Researcher: The target is a VapC family toxin from a type II toxin-antitoxin system of a Candidatus Woesearchaeota archaeon: MVMIYIVDTHAWIEYFQAGKKAPLLKKLFDSQADKFVTMECSLAELRGYALRNNADFNSLYNIVISNSLIFPVLRDQWINAAKIKHDIRKIKPKFGLMDAILVAKQRELKCKIISGDYDFKNLKDILYLGD

The starting antibody Fv is: VH: EVQLVESGGGLVQPGGSLRLSCAASGYTLSSNRMHWVRQAPGKGLEWVGYNIPGKGKTNYNEKFKGRFTISSDKSKNTAYLQMNSLRAEDTAVYYCSRRSDDVDLAYWGQGTLVTVSS VL: DIQMTQSPSSLSASVGDRVTITCRASQAVTVFLAWYQQKPGKAPKLLIYSSKYLATGVPSRFSGSGSGTDFTLTISSLQPEDFATYYCQESFGQTYTFGQGTKVEIK

Predicted complex (target, then binder):
Amino acid sequence: MVMIYIVDTHAWIEYFQAGKKAPLLKKLFDSQADKFVTMECSLAELRGYALRNNADFNSLYNIVISNSLIFPVLRDQWINAAKIKHDIRKIKPKFGLMDAILVAKQRELKCKIISGDYDFKNLKDILYLGD
Amino acid sequence: EVQLVESGGGLVQPGGSLRLSCAASGYTLSSNRMHWVRQAPGKGLEWVGYNIPGKGKTNYNEKFKGRFTISSDKSKNTAYLQMNSLRAEDTAVYYCSRRSDDVDLAYWGQGTLVTVSS
Amino acid sequence: DIQMTQSPSSLSASVGDRVTITCRASQAVTVFLAWYQQKPGKAPKLLIYSSKYLATGVPSRFSGSGSGTDFTLTISSLQPEDFATYYCQESFGQTYTFGQGTKVEIK
């Protein structure tokens, strides 16, 4: 059965830095059994990471597109994400708009989000990389 | 801009072999999957398979597994389709196609004709 | 293996008509479905990817919809240059399958 995963910025950074969970991510990507999605808003966050860390964004971008497909964020998805953010902030007060976009797409695709970000911990259908 | 040029097509006898090349130019950030797709005269499109350059990983349409081998040379930005034990039914235009950031089979060459006949 | 069935196999329509082509998958492919246009003697050209996203440079009269097993390509106002064969193609699994094609002829 083919699984679909949305990979968030935190998970990509974990992979780039060869962190504790990077071997798990490598195994998932290398299997070629599943589909991986990166929302285009995560690319902006990855560029921010690259600027802060004086890293080569083109190299990071190449890793992302080698292992996932980029999905655009449409106007209605931006607007819907504001409602999702509002609702989730009742239990995760720092939940961001970019994270809410991933949740909007997750609900559309009925898939999981891969993240080590604490704001995703204990949310529905998360492959959590923390702990 | 991405350009793909296929070469190596021609006339070959049944049982023969042929190697097609697909030279890619124009830089893209996507450096993965190089696909082959064929189209018999008057027929529809049929996916042959892909290779991930530099990785040695391939996936094939099961119909061609064992007779066709897809490979690549990353240093030359070129993909190859080795076809063995050719049959008349393999007569087709063979296209190479490259994945974009958003979708497989985004960029296409103009194709090269393979004719298998005695 | 996933089977992709297009309907109709061919159609004739007038300039300005709304044209609808359907594609049905034998198994769910979620949204991993693309549409291609092919003119005689030319390579296929990508029109729509991931069910509904318009490829760069494709006129806005083309649109796509669907999820799961049933997908639709719509041309809102047919133009003379839209004479072509249209293919759907799934990319959900390990192998990829094209529909058999739909030939669109202009009256």
């Amino acid at each position: 059965m083919v699984m679909i995963y949305i990979v968030d910025t935190h998970a990509w950074i974990e992979y780039f830095q060869a962190g504790k969970k990077a071997p798990l991510l490598k195994k998932l990507f290398d299997s070629q059994a599943d589909k991986f999605v990166t929302m285009e808003c995560s690319l902006a966050e990855l560029r921010g990471y690259a600027l802060r860390n004086n890293a080569d964004f083109n190299s990071l971008y190449n890793i992302v597109i080698s292992n996932s497909l980029i999905f655009p964020v449409l106007r209605d998805q931006w607007i819907n994400a504001a409602k999702i953010k509002h609702d989730i902030r009742k239990i995760k007060p720092k939940f961001g708009l970019m994270d809410a976009i991933l949740v909007a797409k997750q609900r559309e695709l009925k898939c999981k989000i891969i993240s080590g970000d604490y704001d995703f911990k204990n949310l529905k259908d998360i492959l959590y990389l923390g702990d | 801009e991405v350009q793909l040029v296929e070469s190596g097509g021609g006339l070959v006898q049944p049982g023969g072999s042929l190697r097609l090349s697909c030279a890619a130019s124009g830089y893209t950030l996507s450096s993965n999957r190089m696909h082959w797709v064929r189209q018999a005269p008057g027929k529809g499109l049929e996916w042959v398979g892909y290779n991930i350059p530099g990785k040695g990983k391939t996936n094939y349409n099961e119909k061609f597994k064992g007779r066709f081998t897809i490979s690549s040379d990353k240093s030359k930005n070129t993909a190859y389709l080795q076809m063995n034990s050719l049959r008349a039914e393999d007569t087709a235009v063979y296209y190479c196609s490259r994945r974009s950031d958003d979708v497989d089979l985004a960029y296409w060459g103009q194709g090269t004709l393979v004719t298998v006949s005695s | 293996d996933i089977q992709m069935t297009q309907s109709p196999s061919s159609l004739s329509a007038s300039v300005g008509d709304r044209v609808t082509i359907t594609c049905r998958a034998s198994q769910a492919v979620t949204v991993f479905l693309a549409w291609y246009q092919q003119k005689p003697g030319k390579a296929p050209k990508l029109l729509i990817y991931s069910s509904k996203y318009l490829a760069t440079g494709v006129p806005s009269r083309f649109s796509g919809s669907g999820s799961g097993t049933d997908f639709t390509l719509t041309i809102s106002s047919l133009q003379p240059e839209d004479f072509a064969t249209y293919y759907c193609q799934e990319s959900f699994g390990q192998t990829y399958t094209f529909g058999q094609g739909t030939k669109v002829e202009i009256k």

Where does it sit?

Modeller: Across target strands bearing Ile4, Lys35, Leu69 and Phe71, with helical Tyr61 and Ile65 and loop residues Gln32 and Pro72 alongside. Antibody residues carry VH or VL, numbered sequentially along each chain; all others are the target's. Every structure and binding change here comes from computation, not measurement.

Researcher: VL Tyr96 only grazes Lys35. What does Y96E do?

Modeller: It is predicted to weaken binding greatly, leaving no reliable pose. Glutamate might seem to suit a nearby lysine, but the ring may be needed to support the binder's loops. The starting design remains the parent sequence.

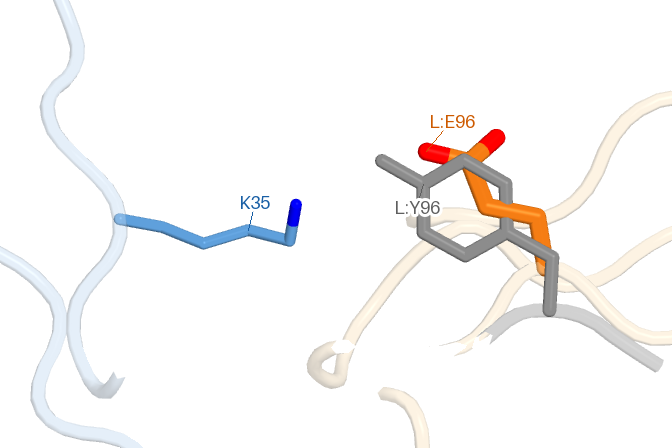
VL Y96E near Lys35, with the old side chain gray, the new one orange and target residues blue. Dashes in these pictures mark polar contacts in a single prediction; the text counts only contacts that most of the models share.

Researcher: VH Ile52 packs against Gln32. And I52L?

Modeller: Computed binding is essentially unchanged, so the swap is dropped. Leucine, similarly sized and nonpolar, keeps that contact. New links from VH Lys55 to Asp30 and VH Lys57 to the backbone of target Ser31 bring no net gain.

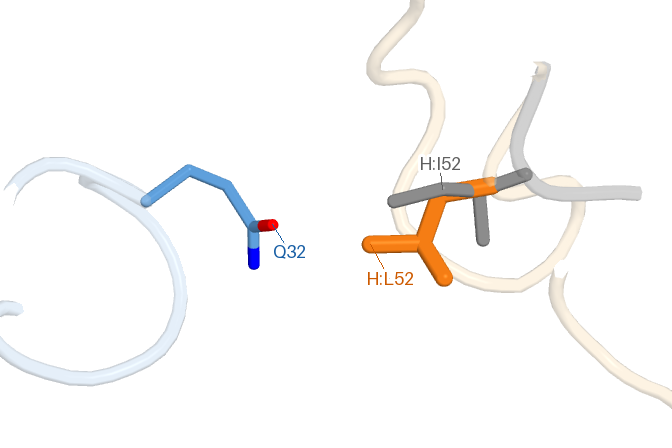
VH I52L beside Gln32.

Researcher: VH Arg99 lies against Leu69, and VL Phe32 against Ile4, Lys35, Leu69 and Phe71. What about VH R99L + VL F32Q?

Modeller: That mutant is a far poorer predicted binder, with no dependable placement. Polar glutamine probably cannot replace a ring on this largely nonpolar patch, but either swap could be responsible.

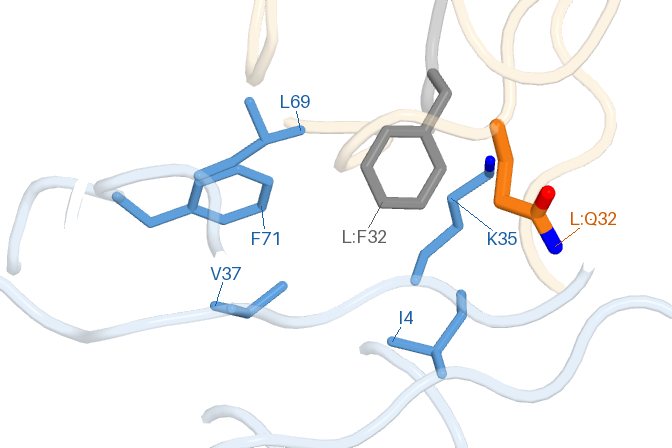
VL F32Q among Ile4, Lys35, Val37, Leu69 and Phe71.

Researcher: VL Tyr49, in the framework, brushes Pro72. How does Y49H fare?

Modeller: Computed binding goes down. Histidine makes no lasting target contact, and the salt bridge from VL Lys52 to Glu108 disappears. The larger ring may help position the neighbouring loop.

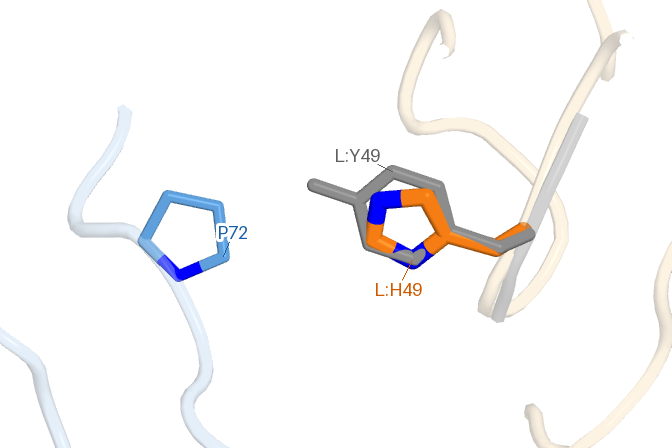
VL Y49H near Pro72.

Researcher: VH Ser30 has no stable contact, while VH Arg99 rests on Leu69. What happens with S30T + R99G?

Modeller: The pair is expected to hurt badly, and the pose becomes uncertain. I suspect the glycine, which removes the packing side chain and loosens the loop, though this mutant cannot separate the swaps.

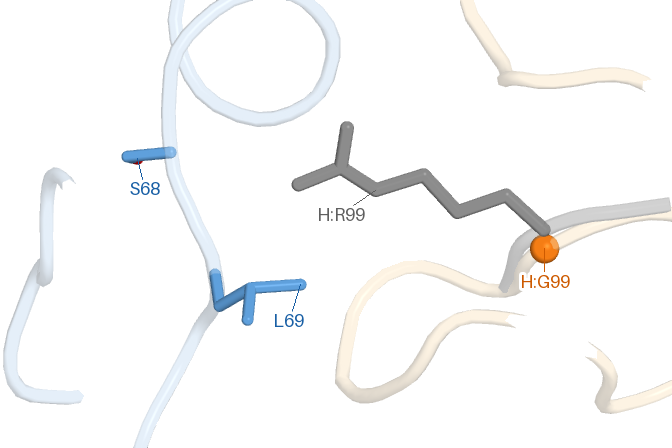
VH R99G beside Ser68 and Leu69.

Researcher: And VH R99S alone, at that same Leu69 contact?

Modeller: Computed binding falls sharply, with no trustworthy pose. This isolates the arginine's importance. Its long chain and charged tip probably provide reach and polar bonding that serine, glycine and leucine cannot match.

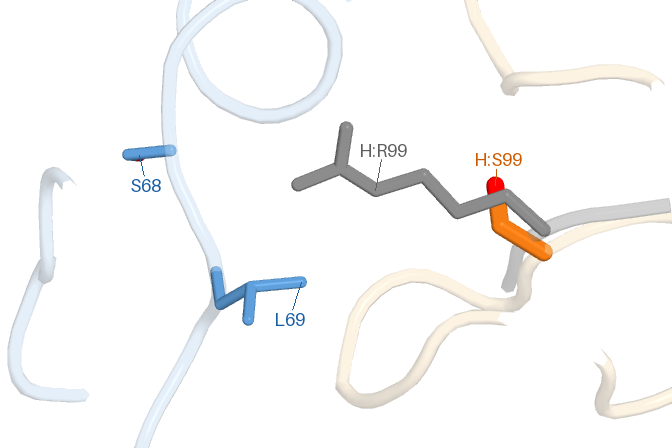
VH R99S beside Ser68 and Leu69.

Researcher: VL Tyr53 packs on Pro72 and Leu74 and hydrogen-bonds to Lys105. What about Y53R?

Modeller: It is predicted to weaken binding severely, and no convincing pose emerges. A positive charge probably sits badly beside Lys105 and those nonpolar residues.

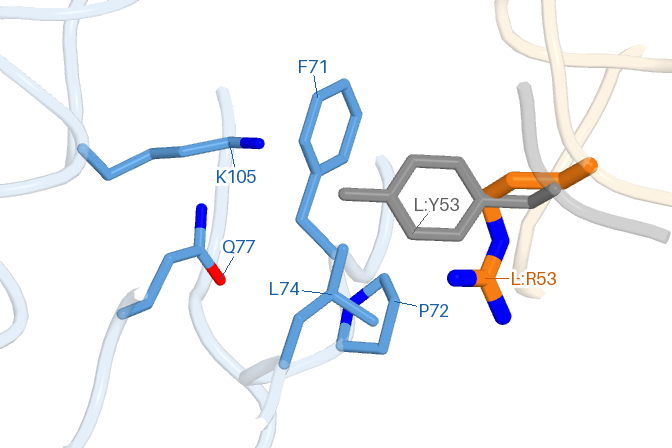
VL Y53R with Phe71, Pro72, Leu74, Gln77 and Lys105.

Researcher: VH Ser31 lightly touches Ser66. Does S31T change anything?

Modeller: Predicted binding stays about level, and the swap is not kept. Threonine packs against Ser66 and hydrogen-bonds to it, but VH Arg33 loses its bond to Gln32, perhaps cancelling the gain.

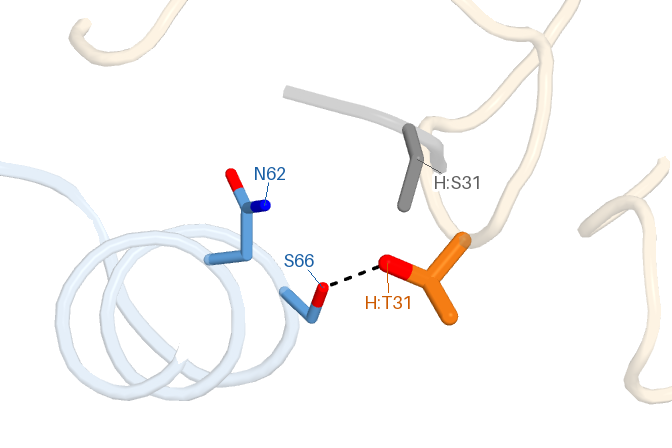
VH S31T near Asn62 and Ser66.

Researcher: What about S30Q at VH Ser30, which has no steady partner?

Modeller: It is expected to make little difference, so the parent sequence stands. Glutamine finds no partner either, which suggests an exposed position. A salt bridge appears between VH Lys55 and Asp30, again without benefit.

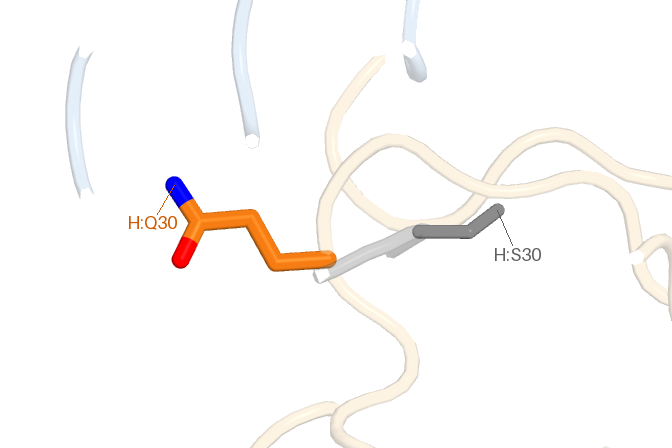
VH S30Q, with the old binder overlaid on the new pose and no target residue close enough to draw.

Researcher: VH Val103 just reaches Leu69. How does V103L do?

Modeller: It is a much poorer predicted binder, without a credible pose. The faint original contact doesn't explain this; perhaps the longer side chain crowds CDR-H3, which lies along the target strand.

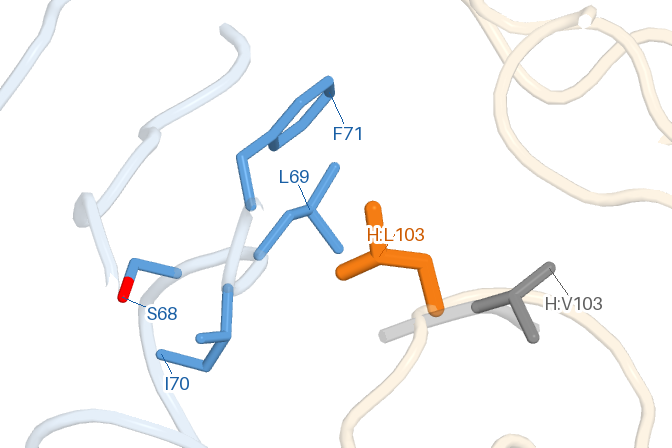
VH V103L near Ser68, Leu69, Ile70 and Phe71.

Researcher: VH Pro53 has no steady contact, and VL Tyr53 meets Pro72, Leu74 and Lys105. What about VH P53L + VL Y53I?

Modeller: Computed binding drops. The leucine makes no lasting contact and the isoleucine retains only Pro72, while VL Gln94 gains packing on Gln32. Losing proline could reshape CDR-H2, or isoleucine's branching could fit poorly; neither is isolated.

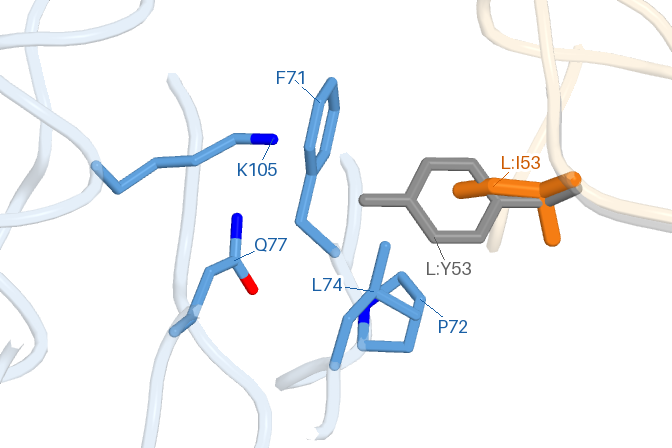
VL Y53I with Phe71, Pro72, Leu74, Gln77 and Lys105.

Researcher: VL Thr30 packs on Ile4. And T30S?

Modeller: It is predicted to strengthen binding and enters the parent sequence. Serine only skims Ile4 and Leu109, so added packing is not the explanation. Removing a methyl group may let the loop settle more comfortably.

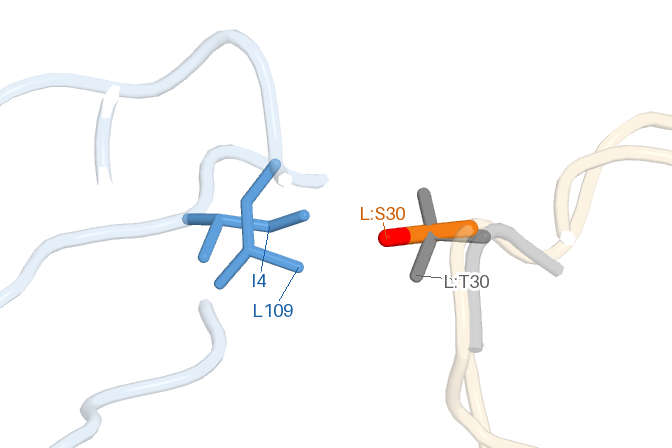
VL T30S near Ile4 and Leu109.

Researcher: VL Gly93 has a faint contact with Val2. What does G93S do?

Modeller: Computed binding goes up, so it joins T30S in the parent sequence. Serine has no steady target contact. VL Gln94 gains packing on Ala33, while VH Arg99 loses a hydrogen bond that the previous parent makes to the Ser68 backbone. Replacing glycine may stiffen CDR-L3 in a useful shape.

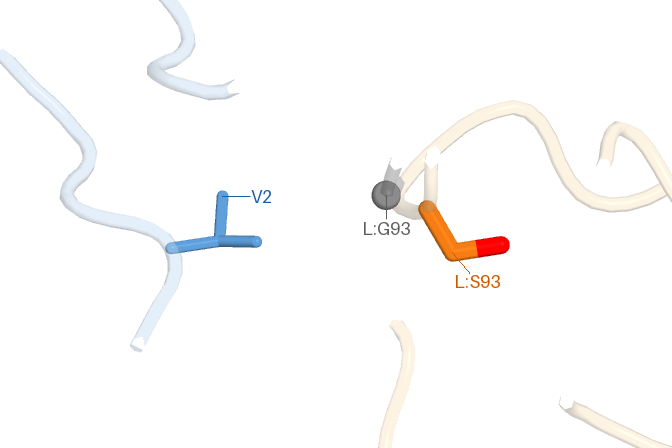
VL G93S near Val2.

Researcher: VL Val31 sits against Phe71 and Leu109. What about V31R?

Modeller: It is expected to hurt greatly. Arginine forms a salt bridge with Glu108 and packs on it and Leu109, but loses Phe71. VL Gln94 leaves Ala33, while VH Ile52 and VH Lys57 pick up Gln32 and Asp30. An exposed ion pair apparently cannot repay the loss of compact nonpolar packing.

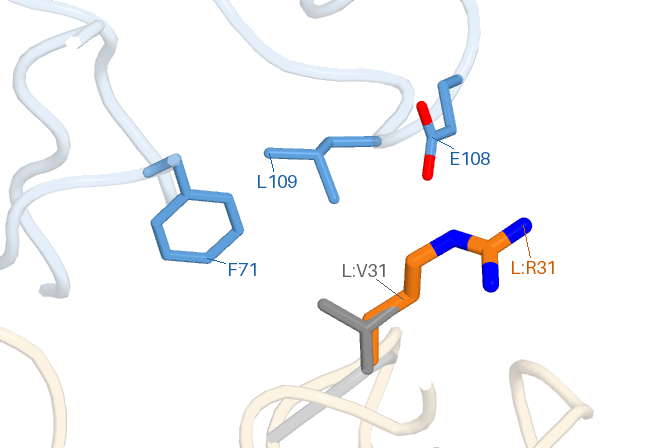
VL V31R with Phe71, Glu108 and Leu109.

Researcher: In the current parent sequence, VH Tyr50 packs on Gln32 and hydrogen-bonds to it. And Y50T?

Modeller: Computed binding hardly moves, and tyrosine stays. Threonine loses Gln32, while VH Arg99 regains the Ser68 backbone. Either that compensates or the Gln32 contact contributes little.

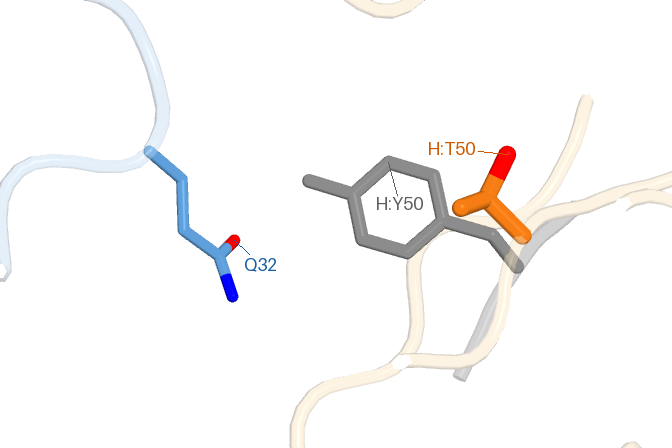
VH Y50T near Gln32.

Researcher: VH Asp102 grazes Leu69 and Ile70, and VL Tyr53 still meets Pro72, Leu74 and Lys105. How about VH D102T + VL Y53L?

Modeller: This mutant is a better predicted binder, and both swaps are kept. Threonine packs on Ile70, leucine keeps only Pro72, and VH Arg99 bonds to the Ser68 backbone. Contacts from VL Ser50 to Phe71, VL Lys52 to Glu108 and VL Gln94 to Ala33 disappear. Removing a charge beside nonpolar Ile70 may help, and leucine may fit where isoleucine or arginine does not, but neither swap can take the credit alone.

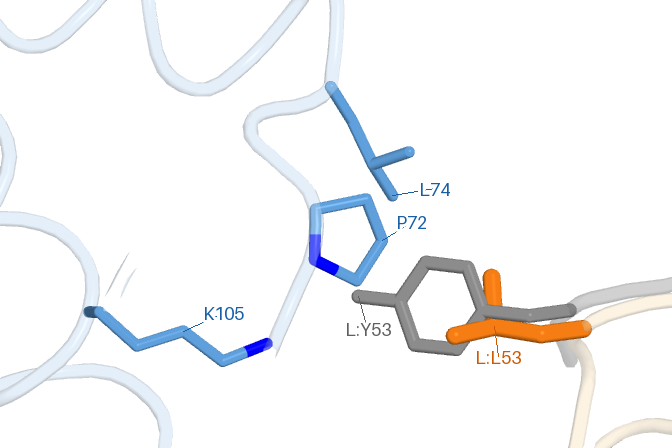
VL Y53L with Pro72, Leu74 and Lys105.

Researcher: Which design comes out best overall?

Modeller: The one with VH D102T + VL T30S + VL G93S + VL Y53L, a far better predicted binder than the start, with a confidently modelled interface: VH: EVQLVESGGGLVQPGGSLRLSCAASGYTLSSNRMHWVRQAPGKGLEWVGYNIPGKGKTNYNEKFKGRFTISSDKSKNTAYLQMNSLRAEDTAVYYCSRRSDTVDLAYWGQGTLVTVSS VL: DIQMTQSPSSLSASVGDRVTITCRASQAVSVFLAWYQQKPGKAPKLLIYSSKLLATGVPSRFSGSGSGTDFTLTISSLQPEDFATYYCQESFSQTYTFGQGTKVEIK

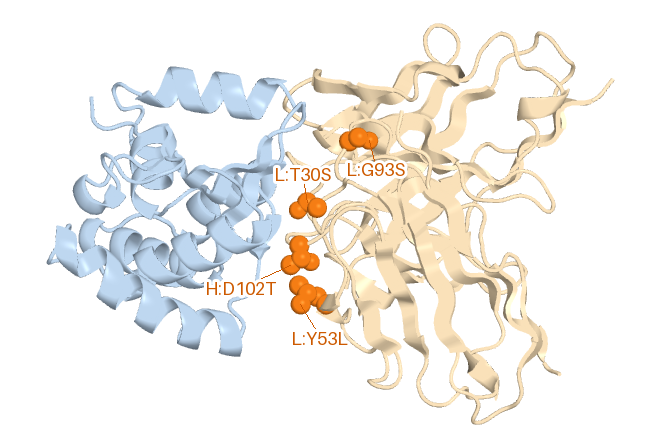
The whole final complex, with the target pale blue, the binder pale orange and side chains that differ from the start as orange spheres.

Researcher: So what does this target want from a binder?

Modeller: The predictions favor nonpolar cover for its strands: aromatic VL Phe32 over Ile4, Lys35, Leu69 and Phe71, VL Phe92 over Val2 and Ile4, and compact VL Val31 against Phe71 and Leu109. VH Arg99 supplies a long side chain across Leu69 to the Ser68 backbone. VH Asp101 bonds to Tyr61 and pairs backbones with Ile70, while VL Ser91 makes a backbone hydrogen bond with Lys35, though neither of these binder positions is varied here.

Around that core, they favor serine at VL 30 and 93, and threonine at VH 102 together with leucine at VL 53. They argue against shortening VH Arg99, enlarging VH Val103, replacing the tyrosines at VL 49 and 96 with histidine and glutamate respectively, or putting arginine at VL 31 or 53. Extra polar contacts at the rim do not by themselves improve predicted binding.